# Mutations at the interface of a minibinder and a cupin

The target is a cupin from Streptacidiphilus.

Target sequence: MHELPLVAATQLQQARSSSHGRASRLLLHMNMLRTSLIALTKGSVLDEHEAPHAGTLQVLEGKIRLSAESGATLELAAGELAEVPQERHDLLAISDAVVLLTTVTGVSGPEF

Starting binder sequence: MERLLRKQKKMLRLLEKEKSKIPDEDFNYAMKMVKYYIKGLEAGTLSKVELSSAAYYVDMLGNLYVPGFFDQ

Structure prediction before any mutation:
């Protein structure tokens, strides 16, 4: 069990102390399911990367922008939830932000 | 497939280099998954979903833990 407000505050502190403006914790991993909390300082970017098989992104604090390789964009603010884009995309923190990222992997091997 | 395998092997080394900056639990999990993907790529046993997950995960590890991963 995780207390998300506490984890968010801690990781945002770590992100602010980081030279790269990012900090994360893997909170849950259960069979194919993974949930991470990611904190980013304003202006930090998760560089363009491949899409997961399936995933959801929930904003806990602040505001972010998802930008897909196709040119599609989506802005999300605290309390909002969206599917992770199914194409290569990046993520920009418009403000200091905290997101909860849940993805499905195809890995059925390691319990962890 | 050969490019992804090289990327996974590189990530294994980079995670060891950045170990002191990664929470122990997150580091151990990342190492376990990267090793799983390397083994599966070498053996040709990964499913289509596992291959896409491998590509996603190595990029995400770079984004989260490896300064400059995307600069080259």
């Amino acid at each position: 069990m995780h207390e998300l407000p506490l984890v968010a505050a801690t990781q945002l502190q770590q992100a602010r102390s980081s030279s790269h403006g990012r900090a994360s914790r893997l909170l849950l991993h259960m069979n194919m399911l993974r949930t991470s909390l990611i904190a980013l300082t304003k202006g930090s970017v998760l560089d363009e990367h491949e899409a997961p098989h399936a995933g959801t992104l929930q904003v806990l604090e602040g505001k972010i922008r998802l930008s897909a390789e196709s040119g599609a964009t989506l802005e999300l603010a605290a309390g909002e939830l969206a599917e992770v884009p199914q194409e290569r995309h990046d993520l920009l923190a418009i403000s200091d932000a905290v997101v909860l990222l849940t993805t499905v992997t195809g890995v059925s091997g390691p319990e962890f | 497939m050969e490019r992804l395998l090289r990327k996974q092997k590189k990530m294994l080394r980079l995670l060891e280099k950045e170990k002191s900056k990664i929470p122990d639990e997150d580091f151990n999990y990342a190492m376990k998954m990267v090793k799983y993907y390397i083994k599966g790529l070498e053996a040709g046993t990964l499913s289509k979903v596992e291959l896409s997950s491998a590509a996603y995960y190595v990029d995400m590890l770079g984004n989260l833990y490896v300064p400059g991963f995307f600069d080259q």

All structures and mutational effects described here come from comparing computed models, not from measurement.

## Helix 2 and the adjoining end of helix 3

Trial 1 makes Y29→L/K32→M in binder helix 2. Y29 lies against target L26, H29, R34 and F112 and hydrogen-bonds to R34, while K32 meets F112. Where these mutations are made, predicted affinity slips. M32 retains target F112, but L29 loses both that contact and the hydrogen bond, suggesting that leucine is too short here. The starting sequence remains the working design, the best so far.

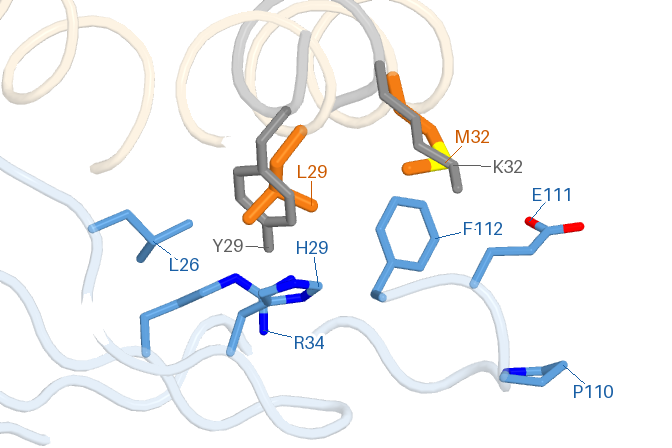
Y29→L/K32→M is shown with old side chains in gray, new ones in orange, and target residues, including L26, H29, R34 and F112, in blue. These views use one predicted model apiece and draw its polar contacts as dashes; some don't hold up in repeat predictions, and the text doesn't count them.

Trial 2, Y29→K/Y36→N, replaces the same tyrosine and another that rests on target V107 and P110. Grafting the pair onto the working design loosens its modelled grip. N36 bonds to the target P110 backbone, but K29 only grazes L26. Lysine probably makes a poor substitute for a ring beside positively charged target R34.

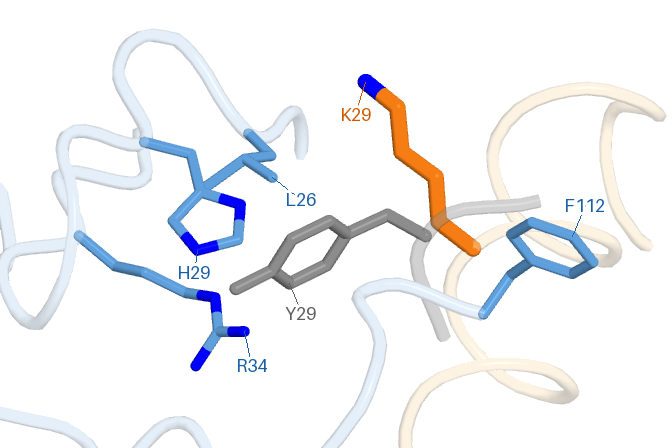
Y29→K is shown with target L26, H29, R34 and F112.

Trial 3 is M33→A/S53→N. M33 touches target V107, while S53, in helix 3, meets target T105 and bonds to the G106 backbone. This variant is predicted to bind better and becomes the working design. A33 contacts target F112, N53 bonds to the T105 backbone, and binder Y57 gains target R34. Less bulk at 33 or a longer polar group at 53 may seat the helices better, though their effects cannot be separated.

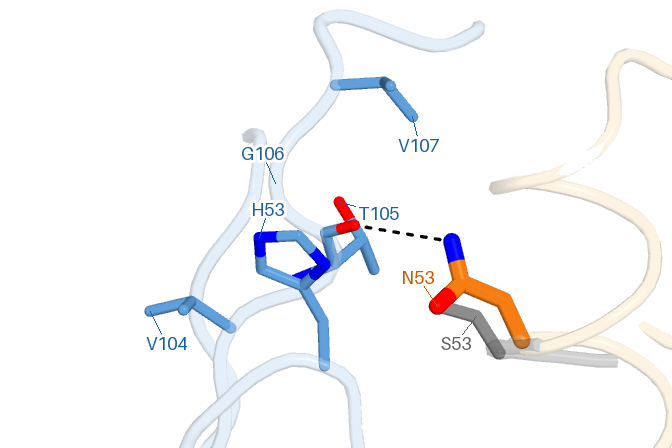
S53→N is shown with target T105, G106 and V107.

## The target loop around H49 and its surroundings

Trial 4 makes A55→E/Y56→H in helix 3. A55 just reaches target E50, and Y56 lies along the target loop from H49 to P52. Judged against the working design, the pair confers diminished predicted binding. H56 bonds to the target E50 backbone but loses H49, and E55 meets E50. The smaller ring or the neighbouring negative charges could be responsible.

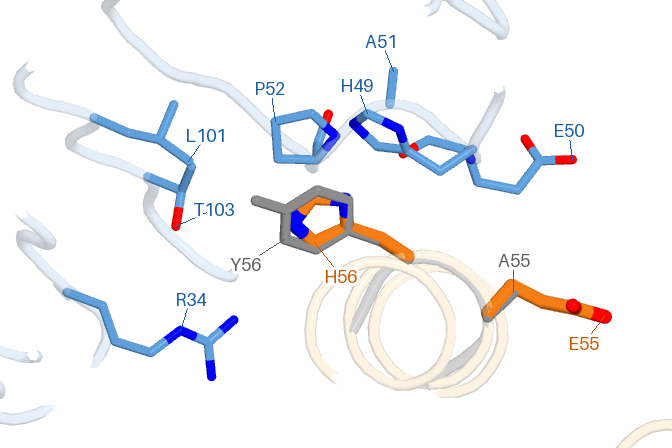
A55→E/Y56→H is shown with target H49, E50, A51 and P52.

Trial 5 is M60→L/N63→M. M60 touches target H49, while N63 contacts target L46 and hydrogen-bonds to R22, H49 and the D47 backbone. The computed effect on binding is a large reduction. The binder shifts, L60 leaves target H49, and M63 hydrogen-bonds only through its backbone. Loss of the asparagine amide is a plausible cause.

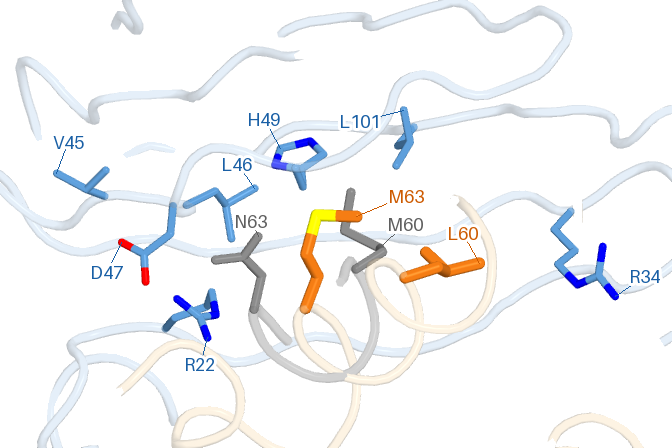
M60→L/N63→M is shown with target R22, L46, D47 and H49.

Trial 6, Y56→L/N63→H, replaces the ring along target H49 to P52 and the amide bonded to target D47 and H49. When introduced into the binder, the pair severely impairs predicted binding. No reliable placement emerges, so contacts cannot explain the result.

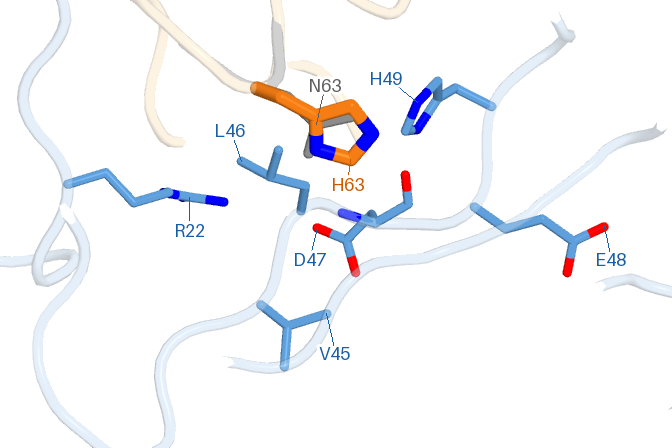
N63→H, overlaid on the working design's pose, is shown with target R22, L46, D47 and H49.

Trial 7 makes Y29→F/P67→I. Y29 still sits among target L26, H29, R34 and F112, and P67, in the loop after helix 3, touches target H20. With these mutations, expected affinity falls steeply. Both new residues keep the same partners, leaving the decline unexplained by contacts.

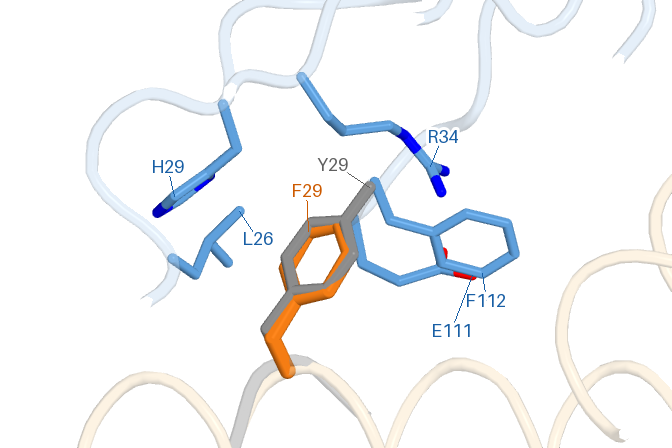
Y29→F is shown with target L26, H29, R34 and F112.

Trial 8, A55→M/Y56→S, alters the alanine near target E50 and the tyrosine spanning H49 to P52. Adding the pair greatly loosens the modelled grip. Both replacements merely skim the loop, and binder M60 and N63 lose interactions with target H49. The ring may both cover this loop and help position its neighbours.

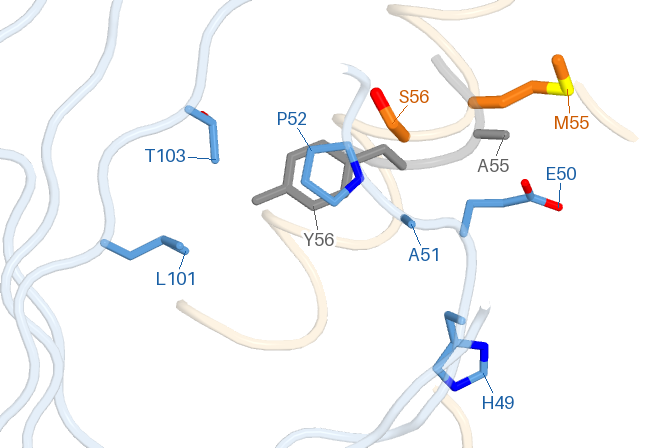
A55→M/Y56→S is shown with target H49, E50, A51 and P52.

## The target strands and flanking loops

Trial 9 is L64→I/G68→A. L64, late in helix 3, rests on target strand residues S24 and I38, while loop residue G68 brushes target H20. The variant is predicted to bind far worse. Its placement is too uncertain to assign contacts, although a β-branched side chain at 64 or reduced flexibility at 68 could disturb the fit.

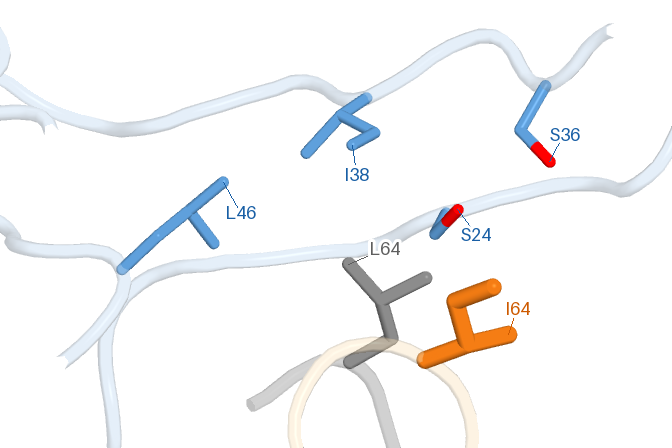
L64→I is shown with target S24, S36, I38 and L46.

Trial 10 makes E50→D/D59→R in helix 3. Binder E50 has marginal contact with target V107, and D59 lies against target H49. Relative to the working design, the pair confers much weaker predicted binding. R59 bonds to the target E48 backbone but approaches R88, and binder N63 loses its bond to target H49. Repulsion between the arginines probably contributes.

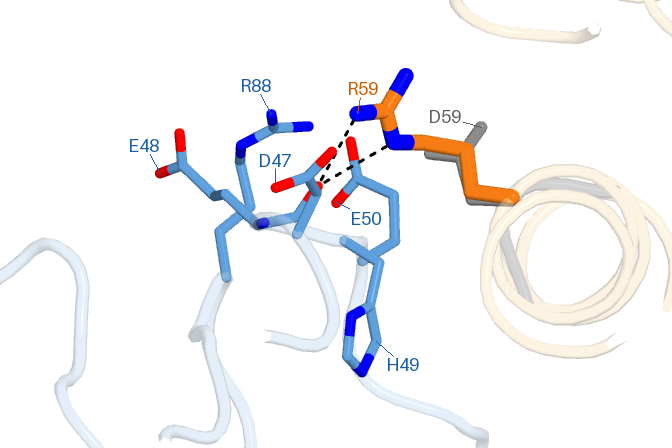
D59→R is shown with target E48, H49 and R88.

Trial 11 is D26→Y/Y29→S in helix 2. D26 contacts target R25 and L26 and bonds to the L26 backbone, next to the patch covered by binder Y29. The modelled effect on binding is a marked reduction. Y26 keeps the backbone bond but loses target R25, and S29 retains only target F112. Removing an acid beside an arginine and uncovering the patch may both be costly.

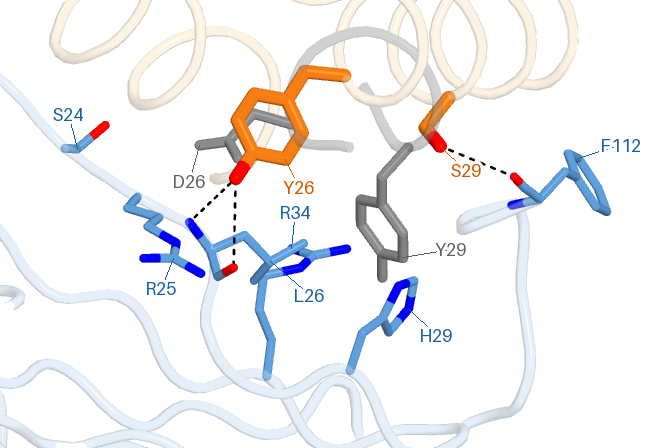
D26→Y/Y29→S is shown with target R25, L26, H29, R34 and F112.

Trial 12 makes Y57→F/L64→F, where Y57 touches target R34 and L64 touches target S24 and I38. Introducing the pair strongly impairs predicted binding. Both rings find additional partners, F57 reaching target T105 and F112, and F64 reaching R22, A23 and L46. However, binder D26 loses target R25 and L26, so bulk at 64 may displace helix 2 from that strand.

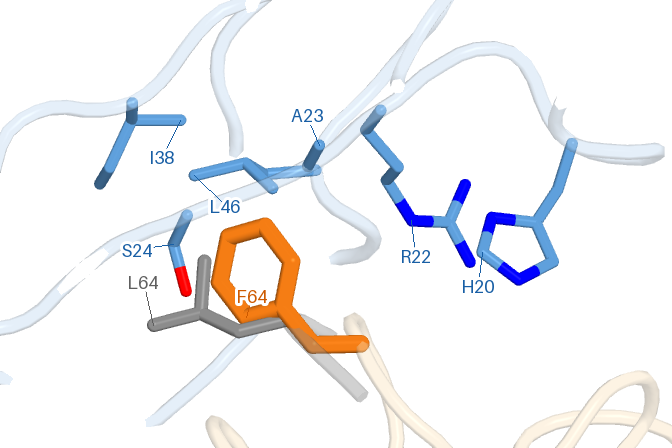
L64→F is shown with target R22, A23, S24, I38 and L46.

Trial 13 is N53→R/Y65→I in helix 3. N53 bonds to the target T105 backbone, and Y65 leans on target S24. Where both are replaced, computed affinity drops sharply. The model settles on no dependable arrangement, so the cause remains open.

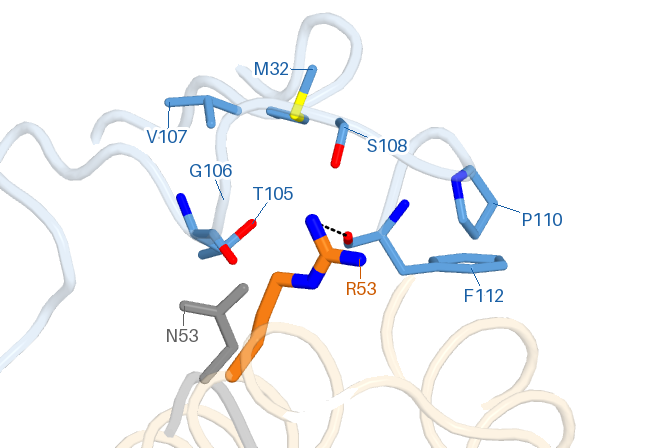
N53→R is shown with target T105, G106, V107 and F112.

Trial 14, K32→V/Y56→L, changes the lysine on target F112 and the tyrosine along target H49 to P52. Grafting these onto the working design greatly weakens its expected grip. As in the earlier trial with L56, the binder cannot be placed reliably. This casts suspicion on leucine at 56, although neither trial isolates it.

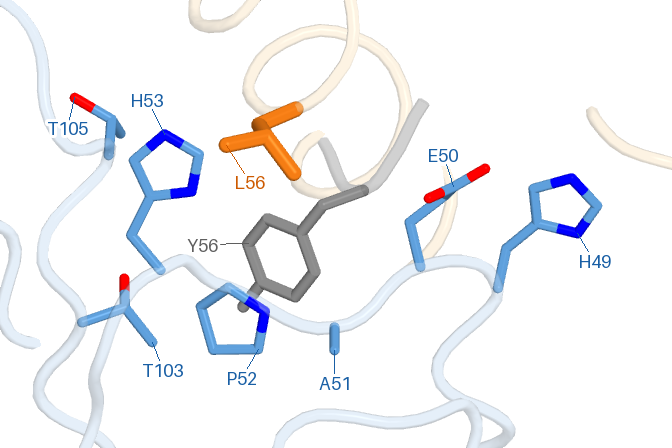
Y56→L is shown with target H49, E50, A51 and P52.

Trial 15 makes V49→I/L64→M at opposite ends of helix 3. V49 touches target V107, and L64 touches target S24 and I38. This variant is predicted to bind better, and both mutations are carried forward. I49 keeps target V107, while M64 trades I38 for S36 and bonds to S24 through its own backbone. Binder D26 regains a salt bridge with target R25, and binder M60 reaches target L101. Flexible, unbranched methionine may fit the strands more easily than the other residues tried, though I49 could also contribute.

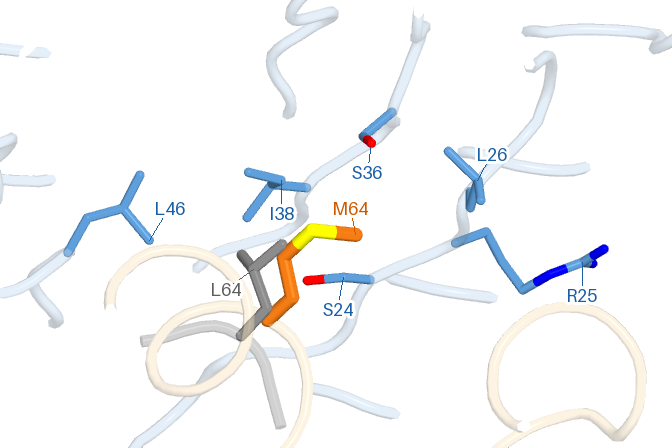
L64→M is shown with target S24, S36 and I38.

## The aromatic contacts of helices 2 and 3

Trial 16 is Y29→F/Y56→H. In the new working design, Y29 covers its usual patch and hydrogen-bonds to target R34, while Y56 spans target H49 to P52. Against this design, the pair confers greatly diminished predicted binding. F29 loses the bond and target F112, and H56 again gains the target E50 backbone while losing H49. Reduced coverage at both sites is a likely reason.

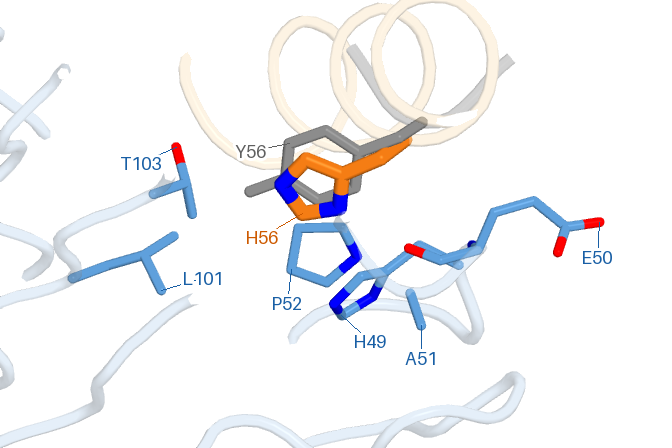
Y56→H is shown with target H49, E50, A51 and P52.

Trial 17, Y29→F/Y57→D, replaces two tyrosines that both contact target R34. The predicted effect on binding is roughly neutral, and the working design stays unchanged. F29 keeps the packing partners of Y29 without its hydrogen bond, while D57 forms a salt bridge with target R34 and binder D59 forms one with target R88. Either the hydroxyl at 29 matters little, or the new interactions offset its loss.

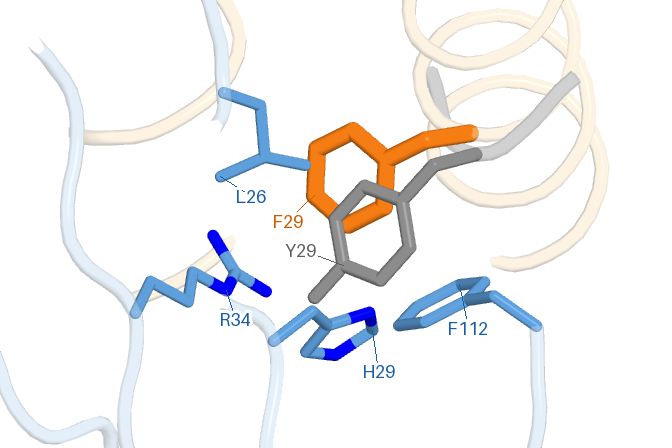
Y29→F is shown beside target L26, H29, R34 and F112.

## The interface as a whole

The best design carries M33→A/V49→I/S53→N/L64→M, from trials 3 and 15, and is predicted to bind far better than the starting binder, with a confidently modelled interface.

Final binder sequence: MERLLRKQKKMLRLLEKEKSKIPDEDFNYAMKAVKYYIKGLEAGTLSKIELSNAAYYVDMLGNMYVPGFFDQ

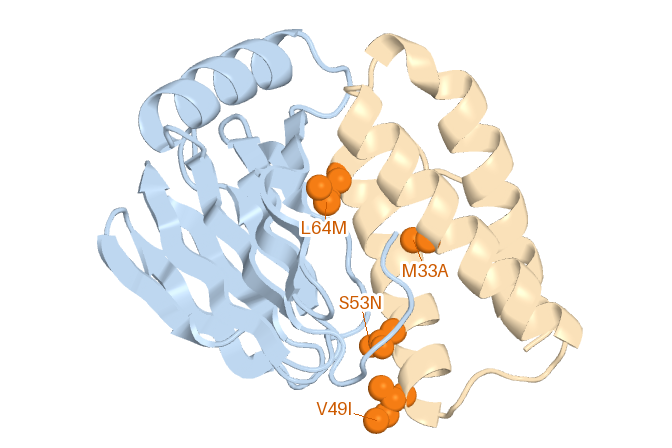
The final complex is shown with the target in pale blue, the binder in pale orange and the mutated side chains as orange spheres.

Because all mutations come in pairs, preferences at single positions are inferences. On binder helix 2, the predictions favor an acid at 26 facing target R25, an aromatic ring at 29 across target L26, H29, R34 and F112, and a small residue at 33. On helix 3, they favor isoleucine at 49 against target V107, asparagine at 53 for the T105 backbone, tyrosine at 56 along H49 to P52, asparagine at 63 for D47 and H49, and methionine at 64 over S24 and S36. Binder position 57 appears to accept an acid facing target R34.

The predictions disfavor nonaromatic residues at binder position 29, smaller side chains at 56, positive charge at 59, loss of the amide at 63, and β-branched or aromatic residues at 64. They also argue against gaining local contacts at the expense of the hold on target R25 and L26.